# Tuning an antibody Fv against a DUF7660 protein

The target was a DUF7660 domain-containing protein from Bacteroidota, possibly just one domain of it. Its site was a mostly helical surface of aromatic and aliphatic residues, bordered by polar and charged groups.

Target sequence: MTRKDFIEVVKNLNTDLRKNPDKWENNSLNDYLEAISRYTEEIQAFYDNTNQNINSEIPSWKIFADILKGASIYE

Starting Fv: VH: EVQLVQSGAEVKKPGESLKISCKGSGYTFTGYSIAWVRQMPGKGLEWMGMILVRRGRPRYSPSFQGQVTISADKSITTAYLQWSSLKASDTAMYYCARQRNILQNGSSYWGQGTLVTVSS VL: DIVMTQTPLSSPVTLGQPASISCRSSQSVVDIFGLALLSWLQQRPGQPPRLLIYKGSFRASGVPDRFSGSGAGTDFTLKISRVEAEDVGVYYCMQDDYNSSTFGGGTKVEIK

Folding the sequences together gives this model.
Amino acid sequence: MTRKDFIEVVKNLNTDLRKNPDKWENNSLNDYLEAISRYTEEIQAFYDNTNQNINSEIPSWKIFADILKGASIYE
Amino acid sequence: EVQLVQSGAEVKKPGESLKISCKGSGYTFTGYSIAWVRQMPGKGLEWMGMILVRRGRPRYSPSFQGQVTISADKSITTAYLQWSSLKASDTAMYYCARQRNILQNGSSYWGQGTLVTVSS
Amino acid sequence: DIVMTQTPLSSPVTLGQPASISCRSSQSVVDIFGLALLSWLQQRPGQPPRLLIYKGSFRASGVPDRFSGSGAGTDFTLKISRVEAEDVGVYYCMQDDYNSSTFGGGTKVEIK
């Protein structure tokens, strides 16, 4: 994933929040920021459970994008 | 070790109230949802609803909306399924299950079941 | 809301032979990553259900590799490559989402 791809992920998340706010568990800034921190702790389990050979201790644009996507609905 | 331990079997009469419990241990209770599943004798599984423990927010299957109450007490890591007035048709096995957020479904843990018998 | 249709209702199988179970949902549901929100559960006689497959095709921890899940959209399949005696039980598909879940009607696998 490139930096350009990450920018598109963020733009798409913003559009989705505007169009479908009720589908986001975390649709306020406070809730979303809190969910980002919690999901970041759990993201390694997601990669393990979906057979992705990714070490979440090594930062990348893909991991950042996945965190932002998951935080929208992470309970 | 992750465990869900349910309260014991119940024999009740129609019209009585009942609250059964599901105590979780060996994990961070607020990190998961707890679902309740009914299995009537000789029948399949029916998802009744769940509680998002972190927010204390229950969600119900349309078939069970208004028929039961799902709740949790974070301080004792326990989820509850509750009837205000039992019917004979409530006779069933009831399971609790730990549901992870749908992003993290890689394992699941189930309680042993609580048999509820409602008869005159 | 979501209707899950499972076939066959019963699958008698000779030991060591394959079994195949189909599940059709009335709607396609995927998570934010595009992974199917479909699970397969096994219930052995007298036991609670146990997760076999999640997100359409991933095996849960401790599940033998003779179990495989496939499919996309609204059509999903669970396969057991070589049925063993311990595989006797009822198998359920389940469509998960954030707000609710729905089970299929179940498929009984038995040794003939």

Every structure and outcome described here came from computation rather than measurement. H: and L: mark the binder's heavy and light chains, each numbered sequentially, and residues without a prefix belong to the target.

At the start, CDR-H2 faced acidic E25, D31, E34 and E75, CDR-H3 reached Y39, I73 and Y74, and the light chain covered F46, N49 and K69. Each step modified the incumbent, meaning the best design so far, and was compared with it.

## 1. H:R55→H

H:R55→H ranked worse than the starting design and was dropped. This CDR-H2 arginine had formed salt bridges with E25 and D31. Histidine still hydrogen-bonded to E25 and N26, but both bridges vanished. A shorter, mostly neutral side chain probably suited this acidic patch less well.

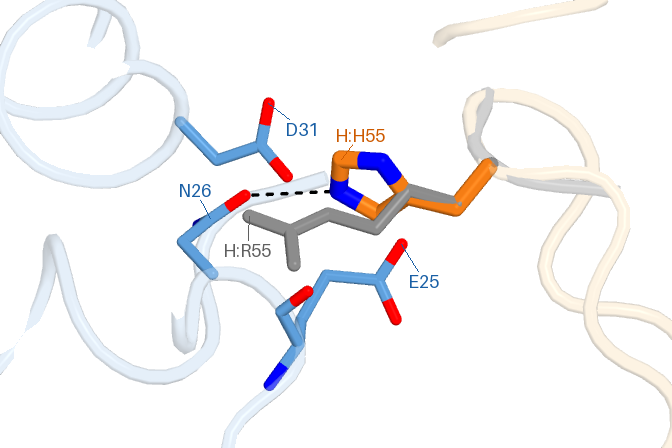
H:R55→H near E25, N26 and D31, with the old binder overlaid on the new pose, the old side chain gray, the new one orange and target residues blue. In every panel, a dashed line is a polar contact in that particular model; the discussion ignores those that don't recur across predictions.

## 2. H:R59→I

The ranking hardly moved with H:R59→I, so the incumbent stayed. The CDR-H2 arginine had only grazed E25, and isoleucine found no lasting contact. There was apparently little to lose here in this design.

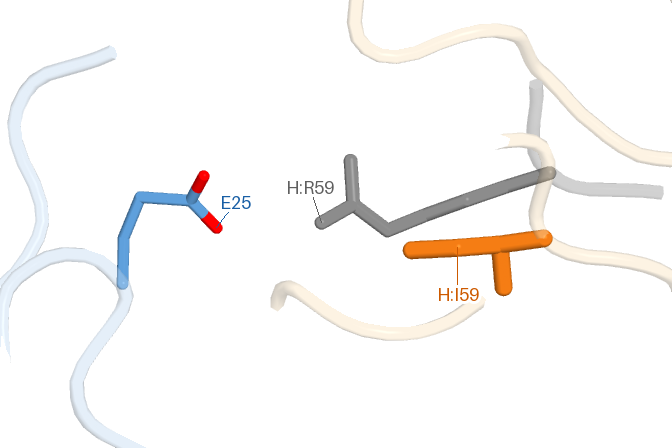
H:R59→I shown with target E25.

## 3. H:Q104→I

H:Q104→I outperformed the starting design in silico and became the incumbent. Glutamine at this CDR-H3 position had offered only a hydrogen bond from its backbone to N49. Isoleucine kept that bond and settled against Y39, E42, A45, F46 and Y74. The likely benefit was that a branched, nonpolar side chain covered a largely hydrophobic surface that glutamine had left unused.

Elsewhere, H:R59 gained a salt bridge with E75 and L:I32 reached I73, while H:S33 lost its hydrogen bond to E75.

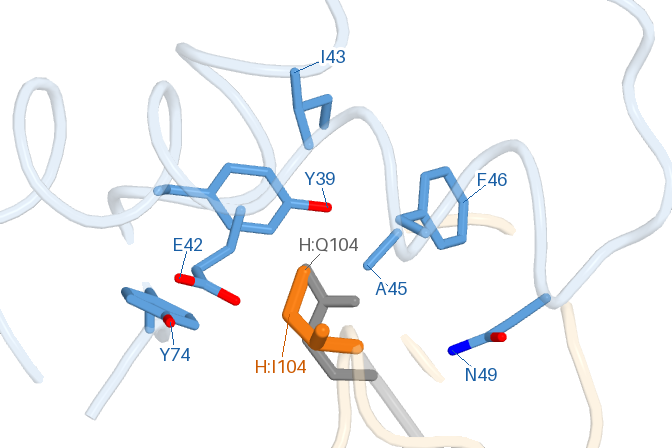
H:Q104→I among target Y39, E42, A45, F46, N49 and Y74.

## 4. L:I32→Y

With L:I32→Y, the modelled interaction got weaker, and isoleucine was retained. In CDR-L1 it had rested against K69 and I73. Tyrosine kept I73 and hydrogen-bonded to D16, but gave up K69. An exposed hydrogen bond competes with water, so the new one may have been poor compensation for the fit of a compact side chain.

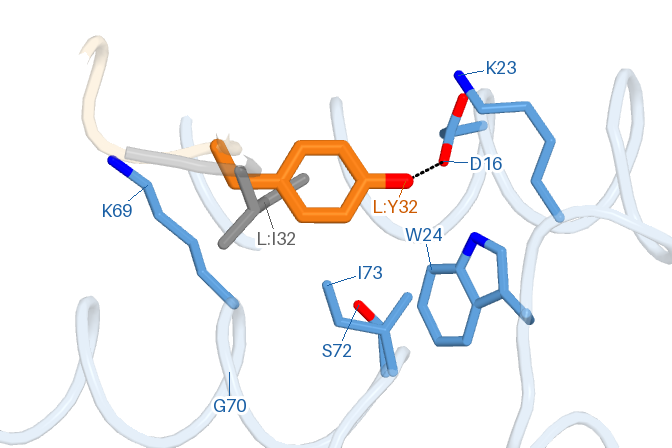
L:I32→Y with target residues including D16, K69 and I73.

## 5. H:I104→D/L:L35→R

The pair H:I104→D/L:L35→R ranked far worse and was discarded. Aspartate held none of isoleucine's contacts. In CDR-L1, leucine had leaned on F46 and T50, which arginine merely brushed, and the overall pose shifted. Placing charges against a hydrophobic surface was probably costly, and E42 may have repelled the aspartate, but the two swaps' effects could not be separated.

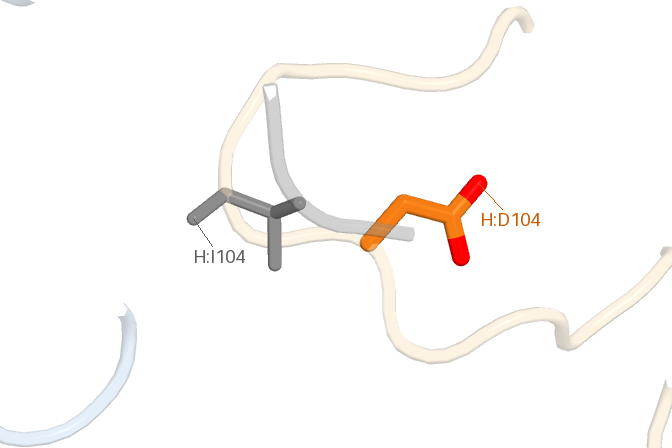
H:I104→D, with the old binder overlaid on the new pose and no target residue near enough to draw.

## 6. H:R55→Y

H:R55→Y underperformed in silico, leaving arginine in place. Tyrosine preserved the hydrogen bond to N26 and lay against D31, but could not replace the salt bridges with E25 and D31. The neighbouring bridges from H:R54 to E34 and H:R59 to E75 also disappeared. Together with the histidine result, this suggested that hydrogen bonding alone was no substitute for a long, positively charged side chain.

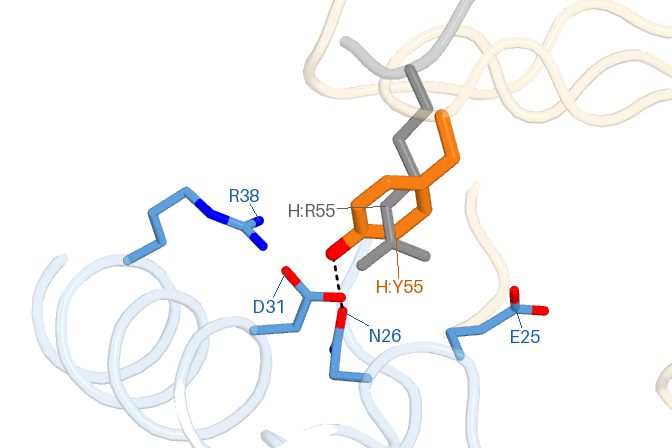
H:R55→Y beside target E25, N26, D31 and R38.

## 7. H:L52→G

The design carrying H:L52→G ranked worse and was set aside. The CDR-H2 leucine had sat against E75, which glycine scarcely reached. Farther away, H:I104 lost contact with Y39 and Y74. Removing the side chain may have both left a gap and loosened the loop, altering how the binder was seated.

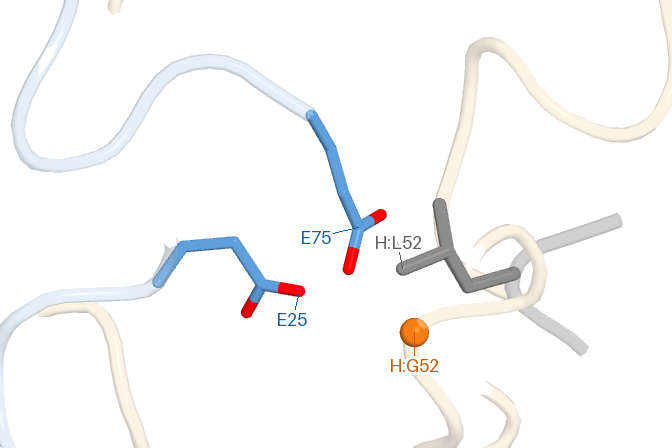
H:L52→G shown with target E25 and E75.

## 8. H:R54→Q/L:Y54→Q

H:R54→Q/L:Y54→Q weakened the modelled interaction, and neither swap was kept. H:R54 had formed a salt bridge with E34, hydrogen-bonded to the E75 backbone and lain against R38 despite their like charges. Glutamine removed that charge pairing but made only glancing contact with E34.

The framework residue L:Y54 had touched N49 and hydrogen-bonded to its backbone, whereas glutamine there held nothing steadily. Either loss could have contributed.

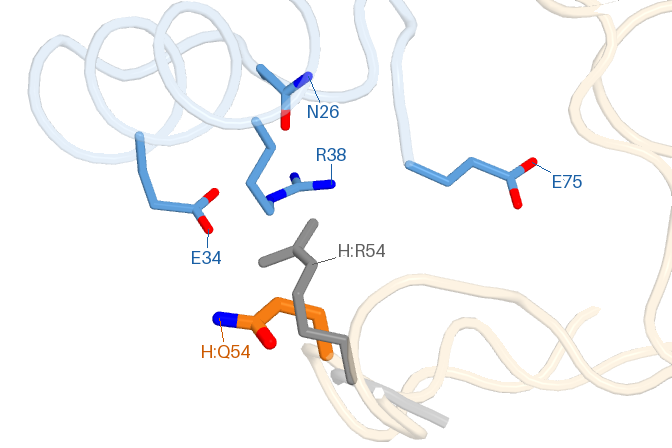
H:R54→Q near target N26, E34, R38 and E75.

## 9. H:N101→P/H:L103→G

A double swap in CDR-H3, H:N101→P/H:L103→G, ranked worse and was rejected. Proline touched Y74, as asparagine had. Leucine had nestled among Y39, G70, I73 and Y74, while glycine only skimmed Y39 and F46. Lost hydrophobic packing was a plausible cause, although proline and glycine could each have changed the loop's preferred shape.

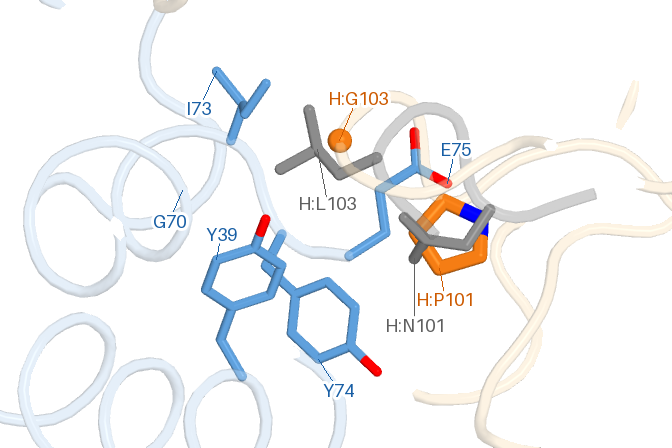
H:N101→P/H:L103→G with target Y39, G70, I73, Y74 and E75.

## 10. H:R57→N/L:Y54→L

H:R57→N/L:Y54→L came out about level with the incumbent and did not replace it. Asparagine in CDR-H2 gave up a salt bridge with E25, and leucine lost tyrosine's hydrogen bond and most of its contact with N49.

Both interactions therefore looked dispensable, the first perhaps because H:R55 also engaged E25. This hinted that H:R54 mattered more in step 8, though the different replacements for L:Y54 left that unproven.

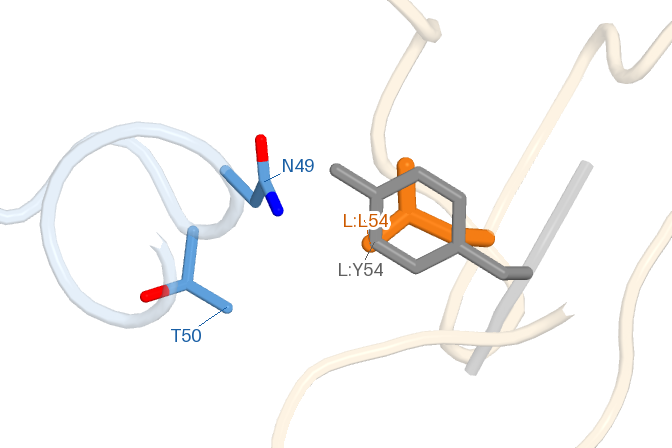
L:Y54→L beside target N49 and T50.

## 11. H:N101→I

The modelled interaction weakened with H:N101→I, so asparagine stayed. It had rested on Y74, whereas isoleucine made only marginal contact with I73 and E75. Salt bridges from H:R57 to E25 and H:R59 to E75 were lost too. Branching close to the backbone may have fitted this part of CDR-H3 poorly, and the added hydrophobic surface found little to cover.

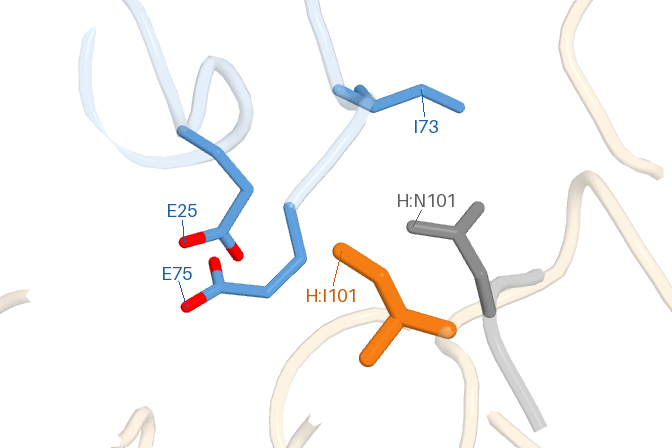
H:N101→I near target E25, I73 and E75, with the old binder overlaid on the new pose.

## 12. L:I32→V/L:F33→Y

L:I32→V/L:F33→Y ranked far better, and both CDR-L1 swaps joined H:I104 in the new incumbent. Tyrosine preserved phenylalanine's packing with Y39, F46, D66 and K69, and added hydrogen bonds to Y39 and the backbones of D66 and G70. Valine stayed on K69 but no longer reached I73.

A hydroxyl finding partners on an already well-seated ring was the most appealing explanation, but neither swap was tested alone. The gain came despite H:R55 losing its D31 salt bridge and H:I104 losing contact with Y39.

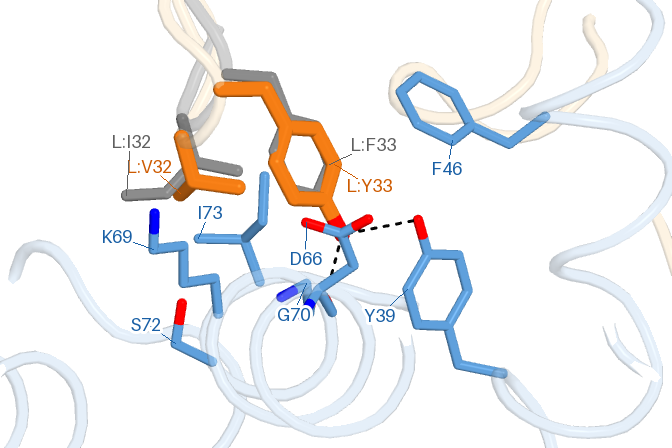
L:I32→V/L:F33→Y among target Y39, F46, D66, K69, G70 and I73.

## 13. H:L103→G

On its own, H:L103→G underperformed by a wide margin in silico and was not kept. Leucine's contacts with Y39, G70, I73 and Y74 all went, and glycine made no stable ones. This isolated H:L103 as important, probably as a hydrophobic anchor. The drop exceeded that in step 9, but that step had a different incumbent and an accompanying proline.

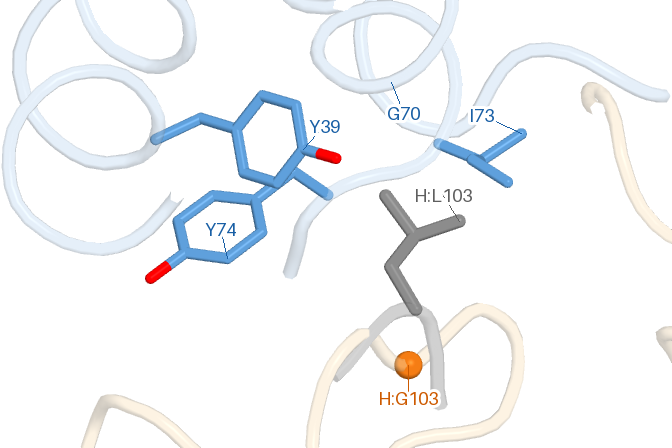
H:L103→G facing target Y39, G70, I73 and Y74.

## 14. H:L52→G/L:Y98→P

H:L52→G/L:Y98→P ranked worse, and the incumbent held. Glycine again lost most of the contact with E75, while proline in CDR-L3 abandoned tyrosine's contact with I73. Since H:L52→G had already underperformed alone, any separate cost of the proline remained unclear.

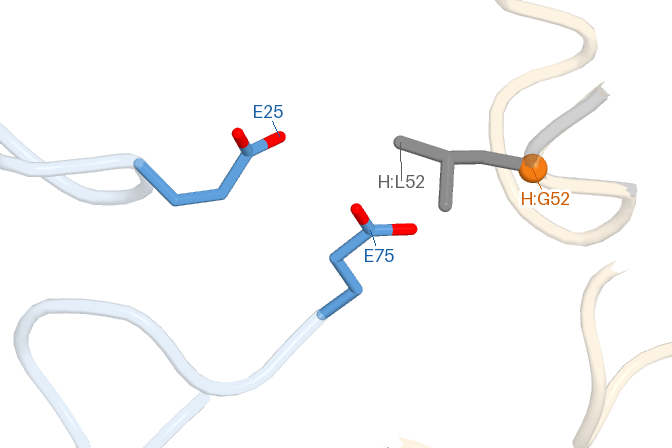
The H:L52→G swap of this pair, with target E25 and E75.

## 15. L:V29→I/L:F58→Y

L:V29→I/L:F58→Y left the modelled interaction essentially unchanged and was not carried forward. Neither valine nor isoleucine at the CDR-L1 position engaged the target consistently. In CDR-L2, tyrosine lay against T50 and N51 just as phenylalanine had. Unlike in step 12, the added hydroxyl found no hydrogen bond to the target, which may explain the flat result.

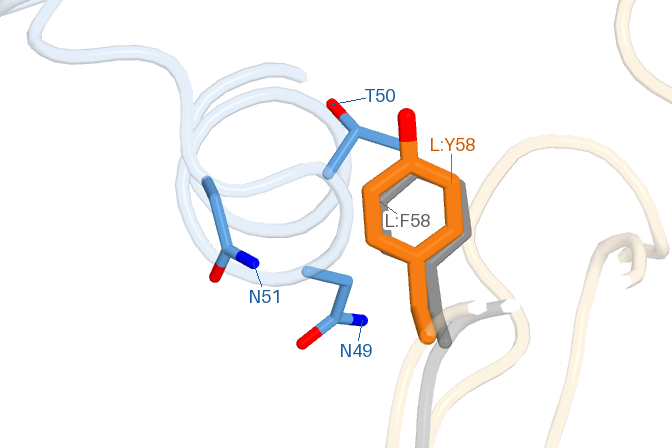
L:F58→Y beside target N49, T50 and N51.

## The final design and what the target favored

The best design was the one from step 12, carrying H:Q104→I/L:I32→V/L:F33→Y. It ranked far better than the start, and its interface was predicted with confidence.

Final Fv: VH: EVQLVQSGAEVKKPGESLKISCKGSGYTFTGYSIAWVRQMPGKGLEWMGMILVRRGRPRYSPSFQGQVTISADKSITTAYLQWSSLKASDTAMYYCARQRNILINGSSYWGQGTLVTVSS VL: DIVMTQTPLSSPVTLGQPASISCRSSQSVVDVYGLALLSWLQQRPGQPPRLLIYKGSFRASGVPDRFSGSGAGTDFTLKISRVEAEDVGVYYCMQDDYNSSTFGGGTKVEIK

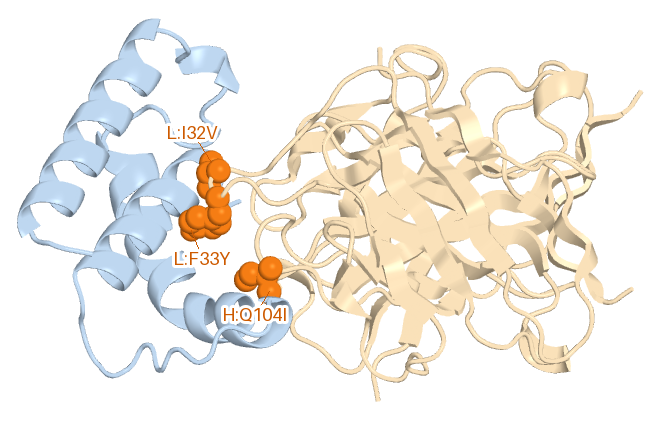
The whole final complex, with the target pale blue, the binder pale orange and side chains that differ from the start as orange spheres.

The predictions favored a hydrophobic centre built from CDR-H3, with leucine at H:103 against Y39, G70, I73 and Y74, and isoleucine at H:104 against A45, F46 and Y74. Beside it, they favored a compact aliphatic residue at L:32 paired with tyrosine at L:33, which combined ring packing with hydrogen bonds. At the acidic edge, they preferred arginine at H:55, leucine at H:52 and, less certainly, arginine at H:54. Asparagine remained the best option tried at H:101.

The changes to avoid, on these predictions, were glycine at H:52 or H:103, neutral rings at H:55, a bulky ring at L:32, and charges introduced together at H:104 and L:35. Peripheral positions such as H:57, L:29 and L:58 appeared more tolerant, but the swaps tried there brought no predicted gain.